# Reading a minibinder's interface with FAD synthase

The target is FAD synthase from a Candidatus Woesearchaeota archaeon: MKKVITFGSFDILHEGHKHYLKEAKSYGHLIVIVARDENIQKFKAKNPINNENQRLQQIQNLDFVDEAVLGHKEDILKVLEEHKPDMICLGYDQKTIDEEKLKQELKKRNLNAEIVRCKAFKPDVFKSSKLNSNS

The starting minibinder has 64 residues: QQQEEEEAERLFQEGLQAAAEHFPDEEAREDRRNYLRSLRRMRRYGGARMLMQHHLFFLLFWFH

Co-folded model of the target and the binder:
């Protein structure tokens, strides 16, 4: 069975996230990397509503997720060296502009993972920035 | 060393361009620019590496 890694913050879990993770699971053994609070604060300039352990546990509790782990603070690709996945799933609405940077880093680390794009689920309703307002 | 500083400057400039594209208002853009300047200021061999981590974070985590 293939090892599949996907990444996310997953601050407020919604059906779009679950659809995305189920698609990733369809490729094999699903390992989900959950962002650290420090990295969200540093890179998104926001405090998450749920802390990293709460977010991790929410993902671990999904029956279609095989493993959930916290990412690394300083080298966010270190987890790929540790798990050596066959496949990395990126979200549909993530820009492709830096995919080449990811490919270069994989090559430098002698990693052979295939990059796959997952399809968006109802993108107009489940964009995470709109859901943080809590209707 | 020289190549690392040139790479750090390139990644910094790409980060400034991405900030203009991804952040909705000038206050958010200025906060991002200040953060990128702080990453560039890390002078030991980590400057380019930290800027690469910034780009990779946006690729992997931004929309989920």
């Amino acid at each position: 069975m293939k090892k599949v890694i996907t990444f996310g913050s997953f601050d407020i879990l919604h059906e779009g996230h679950k659809h995305y993770l189920k698609e990733a699971k369809s490729y094999g053994h699903l390992i989900v990397i959950v962002a650290r609070d420090e990295n969200i604060q540093k890179f998104k300039a926001k405090n998450p509503i749920n802390n990293e352990n709460q977010r991790l546990q929410q993902i671990q509790n999904l029956d279609f997720v095989d493993e959930a782990v916290l990412g690394h603070k300083e080298d966010i690709l270190k987890v790929l060296e540790e798990h050596k996945p066959d496949m990395i799933c990126l979200g549909y609405d993530q820009k492709t502009i830096d995919e080449e940077k990811l490919k270069q880093e994989l090559k430098k680390r002698n990693l052979n993972a295939e990059i796959v794009r997952c399809k968006a689920f109802k993108p107009d309703v489940f964009k995470s920035s709109k859901l943080n307002s809590n209707s | 060393q020289q190549q690392e500083e040139e790479e750090a400057e390139r990644l910094f400039q790409e980060g400034l361009q991405a900030a203009a594209e991804h952040f909705p208002d000038e206050e958010a853009r200025e906060d991002r620019r200040n953060y990128l300047r702080s990453l560039r200021r890390m002078r030991r061999y980590g400057g380019a590496r930290m800027l690469m981590q910034h780009h990779l974070f946006f690729l992997l985590f931004w929309f989920h």

The site offers hydrophobic side chains (target Phe7, Phe43, Ile76, Leu77, Leu102) and lysines (target Lys42, Lys44, Lys95, Lys101). The binder meets it mainly through helix 3 and the tail that follows. All structures and outcomes here are computed predictions, and real binding may differ.

Each mutant is built on the baseline, the best design so far, and every change is in the binder.

## 1. Gln53Asp + His55Lys

Q: How does Gln53Asp + His55Lys fare against the baseline?

A: It is predicted to fare worse. Binder Gln53 hydrogen-bonds to the backbone of target Ile76, and binder His55 rests on target Lys101. A lysine facing Lys101 might be repelled, but the mutant has no reliable placement to confirm this.

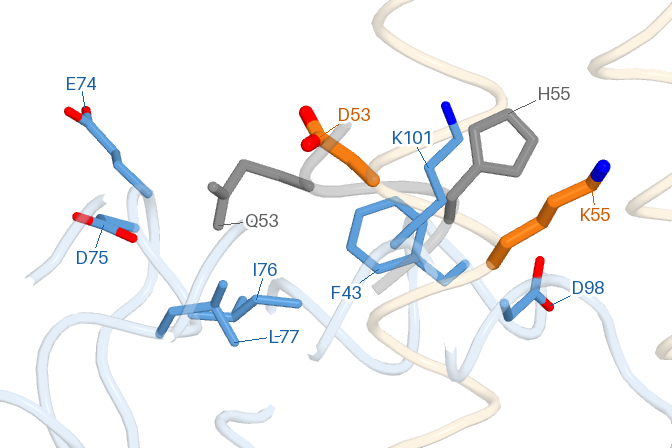
Gln53Asp + His55Lys, with old side chains gray, new ones orange, and target residues, including Ile76 and Lys101, blue. Each close-up shows one of several predicted models, with close polar atoms joined by dashes; some don't hold up in repeat predictions, and the text doesn't count them.

## 2. Gln1Asn + His55Ile + Leu59Met

Q: Does Gln1Asn + His55Ile + Leu59Met improve binding?

A: No, predicted binding declines, and the pose is uncertain. Binder Gln1 has no lasting contact, so suspicion falls on His55, against target Lys101, and on binder Leu59, against target Leu90, Asp98 and Leu102.

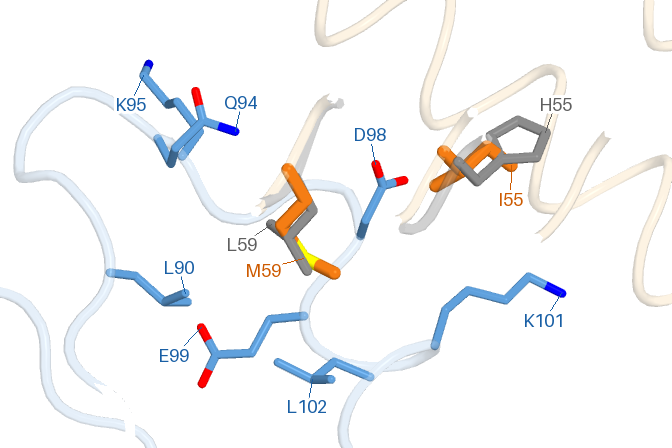
His55Ile + Leu59Met near target Leu90, Lys101 and Leu102.

## 3. Leu56Phe + Phe57Tyr + Phe61Trp

Q: After Leu56Phe + Phe57Tyr + Phe61Trp, does binding go down?

A: Yes, it is expected to, and no clear pose emerges. Binder Leu56 meets target Ile76, Leu77 and Leu102, while binder Phe57 and Phe61 converge on target Ala35. Larger side chains may overcrowd these surfaces.

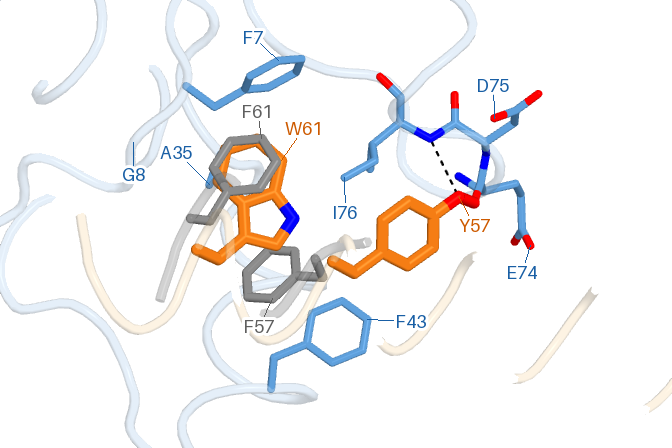
Phe57Tyr + Phe61Trp near target Phe7, Ala35 and Phe43.

## 4. Tyr35Phe + Leu59Pro

Q: Is Tyr35Phe + Leu59Pro worse at binding than the baseline?

A: Yes, it is modelled as worse, with no dependable placement. Binder Tyr35, against target Lys42 and Phe43, loses only a hydroxyl. Proline seems costlier, since it removes a packing leucine and may distort helix 3.

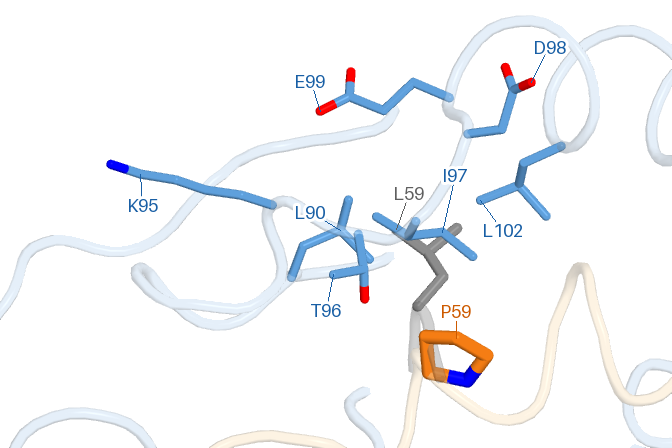
Leu59Pro near target Leu90, Asp98 and Leu102.

## 5. Met52Lys + Gln53Tyr + Leu56Lys

Q: How does Met52Lys + Gln53Tyr + Leu56Lys compare with the baseline?

A: It fares worse in the prediction, its pose unresolved. Lysines replace nonpolar contacts with target Lys101 and Leu102, and the glutamine bonding to target Ile76 is gone. Burying charge among leucines is one plausible penalty.

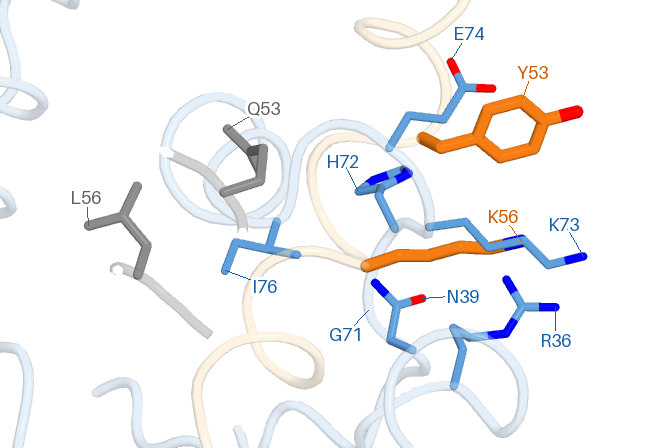
Gln53Tyr + Leu56Lys laid onto the earlier pose, near target Asn39, Glu74 and Ile76.

## 6. Ala18Leu

Q: Is Ala18Leu an improvement?

A: Yes, predicted binding improves, and this becomes the baseline. Neither side chain steadily touches the target, and binder Arg32 loses its hydrogen bond to the backbone of target Phe43. The contacts do not explain the gain.

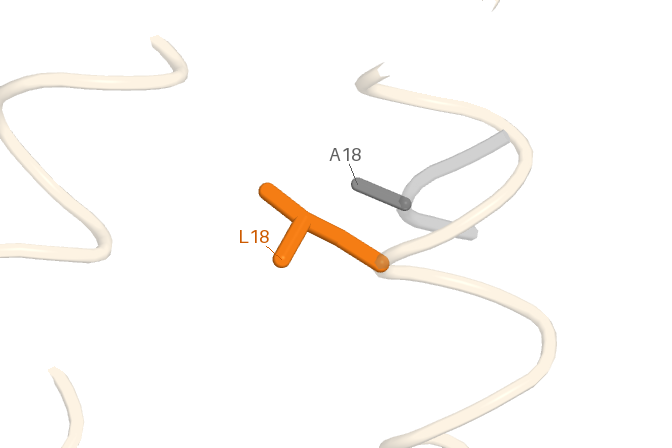
Ala18Leu, with no target residue close enough to draw.

## 7. Gln53Lys + Leu56Phe

Q: Does binding fall with Gln53Lys + Leu56Phe?

A: Yes, computed binding falls sharply, and the binder cannot be placed with confidence. Lysine may fail to reproduce the bond to target Ile76, or phenylalanine may fit poorly against target Leu77 and Leu102.

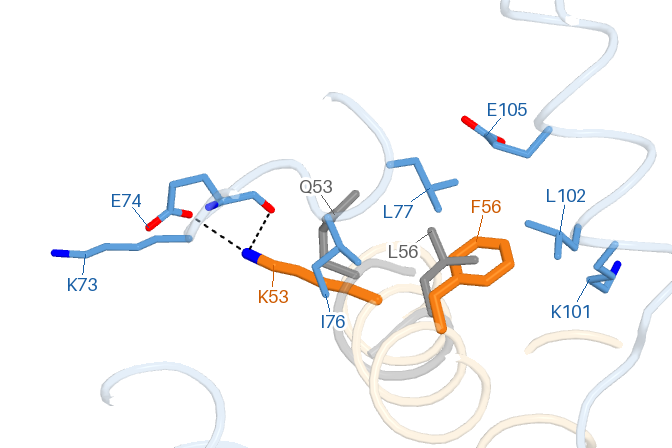
Gln53Lys + Leu56Phe near target Ile76, Leu77 and Leu102.

## 8. Arg32Phe

Q: Does Arg32Phe bind worse than the baseline?

A: Yes, it is predicted to be far worse. Binder Arg32, in helix 2, hydrogen-bonds to the backbone of target Lys42 in this baseline. Phenylalanine cannot do so and finds no steady contact. Binder Phe57 also leaves target Ala35.

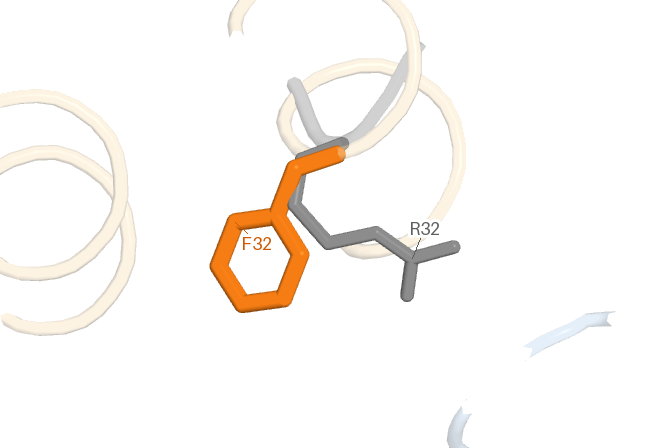
Arg32Phe, with the old binder laid onto the new pose and no target residue near enough to draw.

## 9. Gln53Ser + Leu56Val + Leu60Met

Q: How does Gln53Ser + Leu56Val + Leu60Met fare?

A: Far worse, as modelled, and without a trustworthy pose. Serine and valine may be too short to reach target Ile76, Leu77 and Leu102, while methionine replaces the leucine against target Phe7. Their separate costs are unknown.

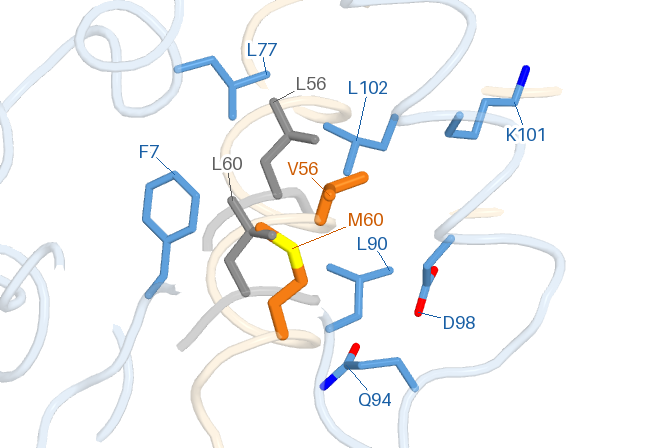
Leu56Val + Leu60Met near target Phe7, Leu77 and Leu102.

## 10. Arg32Lys + Trp62Tyr

Q: Does Arg32Lys + Trp62Tyr improve on the baseline?

A: No, a regression is predicted. Binder Lys32 bonds to the target backbone at Phe43 instead of Lys42, and binder Tyr62 preserves the packing and backbone bond with target Lys44. Such similar contacts leave the decline unexplained.

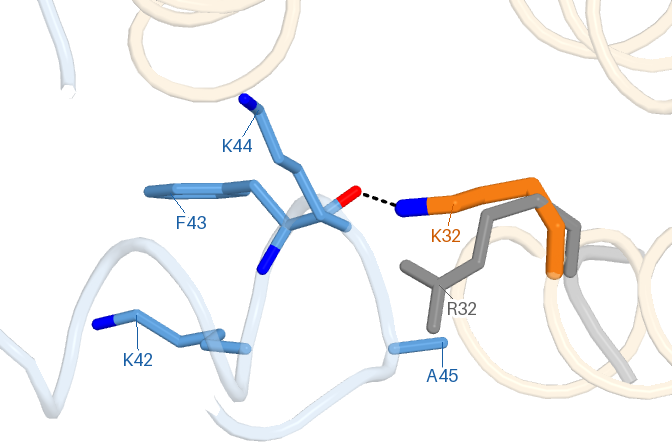
Arg32Lys near target Lys42, Phe43 and Lys44.

## 11. Glu14Gln + His54Phe

Q: After Glu14Gln + His54Phe, does binding go down?

A: No, predicted binding rises greatly, and both changes carry forward. Binder position 14 trades its salt bridge with target Lys101 for a hydrogen bond and also touches target Ile97. Binder Phe54 stays against target Phe43, whose ring may prefer a less polar partner. Along helix 2, Asn34 reaches target Ala45, and binder Ser38 replaces Arg32 in bonding to the backbone of target Lys42. Neither change can be credited alone.

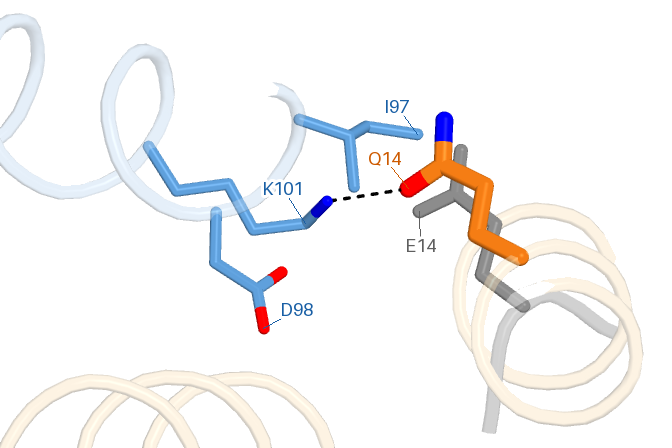
Glu14Gln near target Ile97, Asp98 and Lys101.

## 12. Glu21Trp + Leu56Pro + Phe57Leu

Q: Is Glu21Trp + Leu56Pro + Phe57Leu a worse binder?

A: Yes, much worse by prediction, with no settled pose. Binder Glu21 only grazes target Lys95. Likelier causes are proline disrupting helix 3 and the loss of a ring lying against target Asn39, Ile40, Phe43, Lys44 and Ile76.

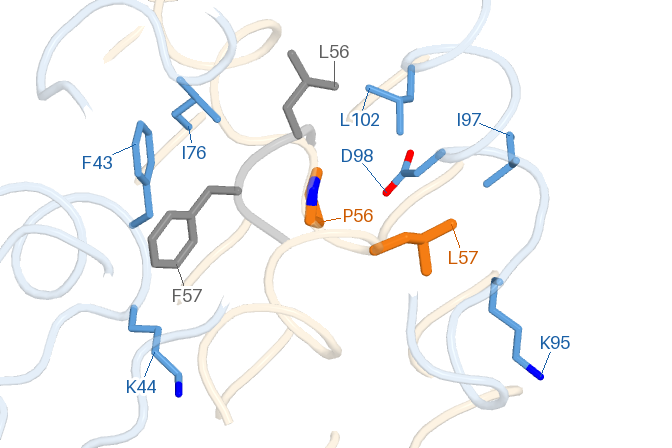
Leu56Pro + Phe57Leu laid onto the earlier pose, near target Phe43, Ile76 and Leu102.

## 13. Phe58Lys

Q: How does Phe58Lys fare against the baseline?

A: It is expected to fare far worse. Binder Phe58 merely brushes target Gln94 and Asp98, and lysine holds no contact. Yet binder Leu11, Gln14 and Leu18 lose interactions with target Lys101 or Lys95, suggesting that the ring helps position helix 1.

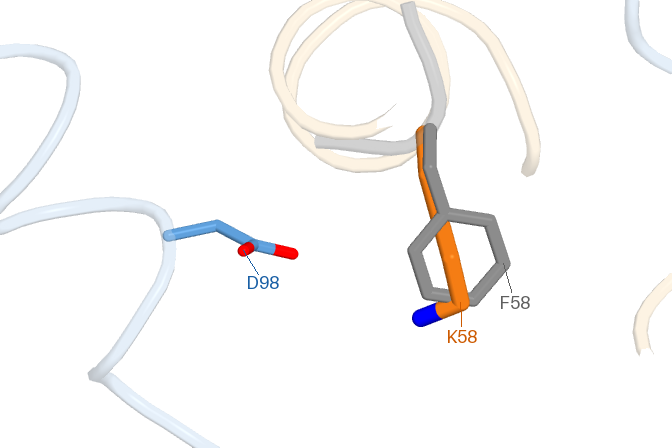
Phe58Lys near target Asp98.

## 14. Gln14Phe + Leu59Gly + Phe61Ile

Q: Does Gln14Phe + Leu59Gly + Phe61Ile strengthen binding?

A: No, modelled binding weakens greatly, and the pose shifts. Binder position 14 releases target Ile97 and Lys101, and glycine gives up the packing against target Leu90 and Leu102. Binder Ile61 retains a backbone bond to target Ser9 but loses the ring's contacts with target Phe7, Gly8 and Ile33.

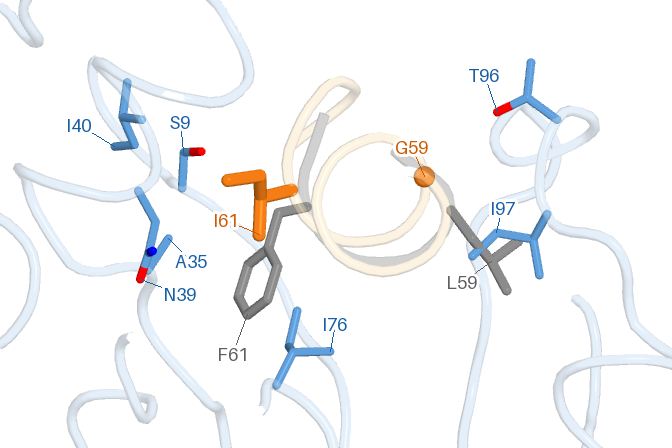
Leu59Gly + Phe61Ile near target Ser9, Ala35 and Ile97.

## 15. Gln14Glu + Ala28Asp + Ala48Pro

Q: Does binding drop after Gln14Glu + Ala28Asp + Ala48Pro?

A: No, it is predicted to rise, making this the baseline. Binder Glu14 restores the salt bridge to target Lys101, while binder Asp28 and Pro48 have no steady target contact. Elsewhere, binder His22 gains target Ile97 and binder Gln53 gains target Phe43. The charge pair may help, though indirect effects of the other changes remain possible.

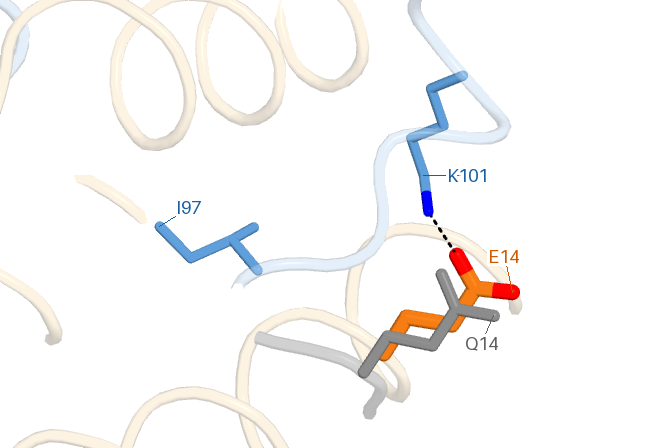
Gln14Glu near target Ile97 and Lys101.

## 16. Phe58Asp

Q: Is Phe58Asp worse at binding?

A: Yes, its computed binding is far worse. In this baseline, binder Phe58 lies against target Ile97. Aspartate forms salt bridges with target Lys44 and Lys95 but sits near the like charge of target Asp98, and binder His22 and Leu59 both lose Ile97. Lost packing and repulsion apparently outweigh the new bridges.

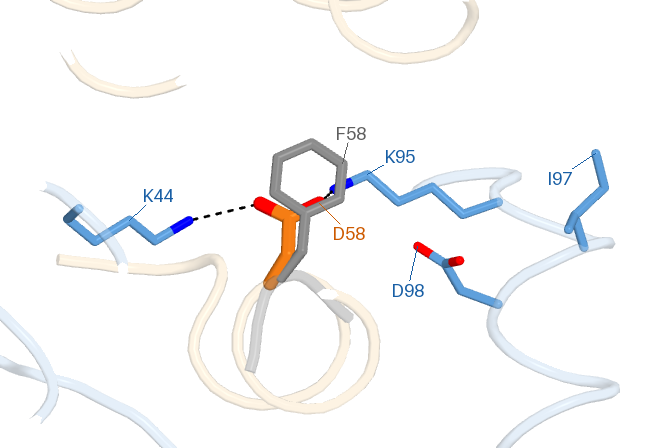
Phe58Asp near target Lys44, Lys95, Ile97 and Asp98.

## 17. Ser38Ala + Phe63His

Q: How does Ser38Ala + Phe63His compare?

A: It is modelled as faring worse. Alanine still touches target Phe43 but lacks the hydroxyl that bonds to the target backbone at Lys42 and Phe43. Binder position 63 exchanges target Ile97 for packing and a hydrogen bond with target Gln94. Either change could be responsible.

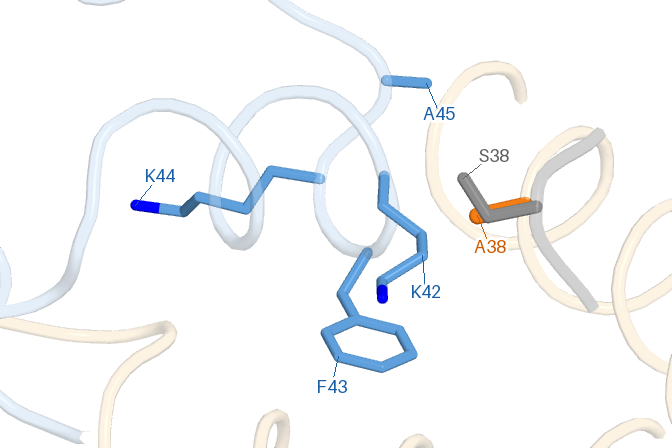
Ser38Ala near target Lys42 and Phe43.

## 18. Glu14Arg

Q: Does Glu14Arg bring an improvement?

A: No, expected binding declines. Arginine reaches target Ile97 but forfeits the salt bridge to target Lys101, which also loses contact with binder Leu11. This lone change suggests that Lys101 prefers a negative partner to a positive one.

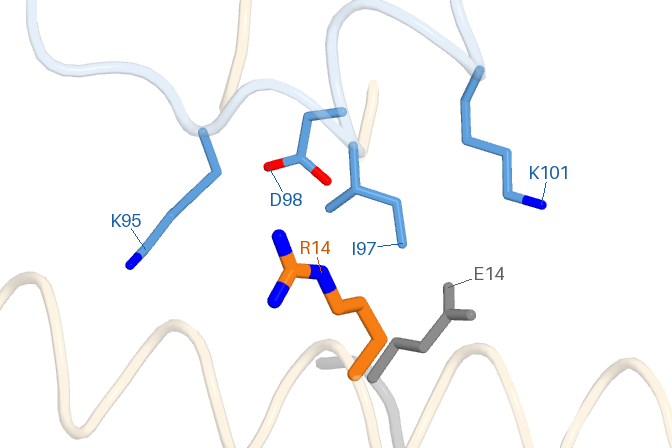
Glu14Arg near target Ile97 and Lys101.

## 19. Asn34Gln + Trp62Phe

Q: With Asn34Gln + Trp62Phe, does binding go down?

A: Yes, predicted binding goes down. Binder Gln34 leaves target Ala45 and only skims target Lys44 and Lys46. Binder Phe62 stays against Lys44 but loses its backbone hydrogen bond, and binder Ser38 loses its bond to target Lys42. The fit along this stretch seems sensitive to side-chain size.

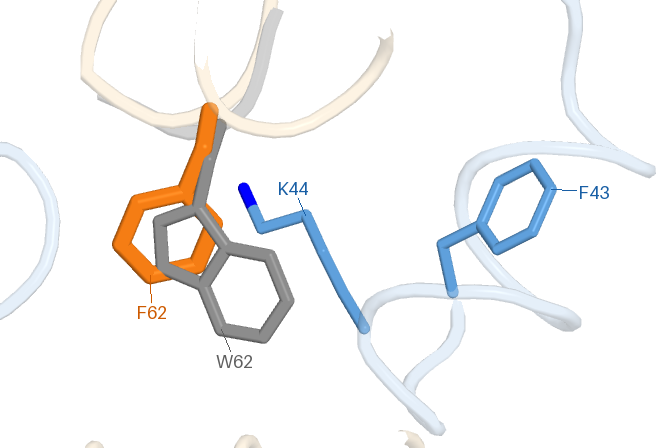
Trp62Phe near target Phe43 and Lys44.

## The resulting design

Mutant 15 is the best overall, predicted to bind far better than the start. It carries Ala18Leu + Ala28Asp + Ala48Pro + His54Phe, and its interface is modelled with confidence.

Its sequence is: QQQEEEEAERLFQEGLQLAAEHFPDEEDREDRRNYLRSLRRMRRYGGPRMLMQFHLFFLLFWFH

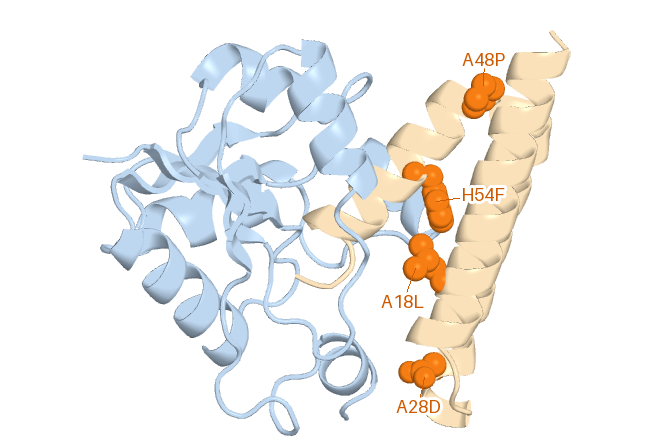
The final complex, with the target pale blue, the binder pale orange, and side chains that differ from the start as orange spheres.

## What this target wants

The predictions favor a hydrophobic face on binder helix 3. Its Phe54 and Phe57 meet target Phe43, its Leu56 and Leu59 meet target Leu102, and its Leu60 and Phe61 meet target Phe7. These positions change only in combinations, so their individual needs are inferred. The case for binder Phe58, beside target Ile97, is more direct: either lysine or aspartate alone is predicted to cost heavily.

Around that face, the favored design pairs binder Glu14 with target Lys101 and bonds to the target backbone through binder Ser38, Gln53 and His64, the last never varied. It keeps binder Trp62 against target Lys44. Leucine at binder position 18 and arginine at 32 also do better than their tested alternatives, although neither holds a steady contact in the final complex.

The predictions argue against charge at binder position 58, arginine at 14, and combinations that resize the packing side chains at 56, 57 and 59 to 61 or put proline or glycine among them. They favor preserving this hydrophobic packing even when a replacement offers new salt bridges.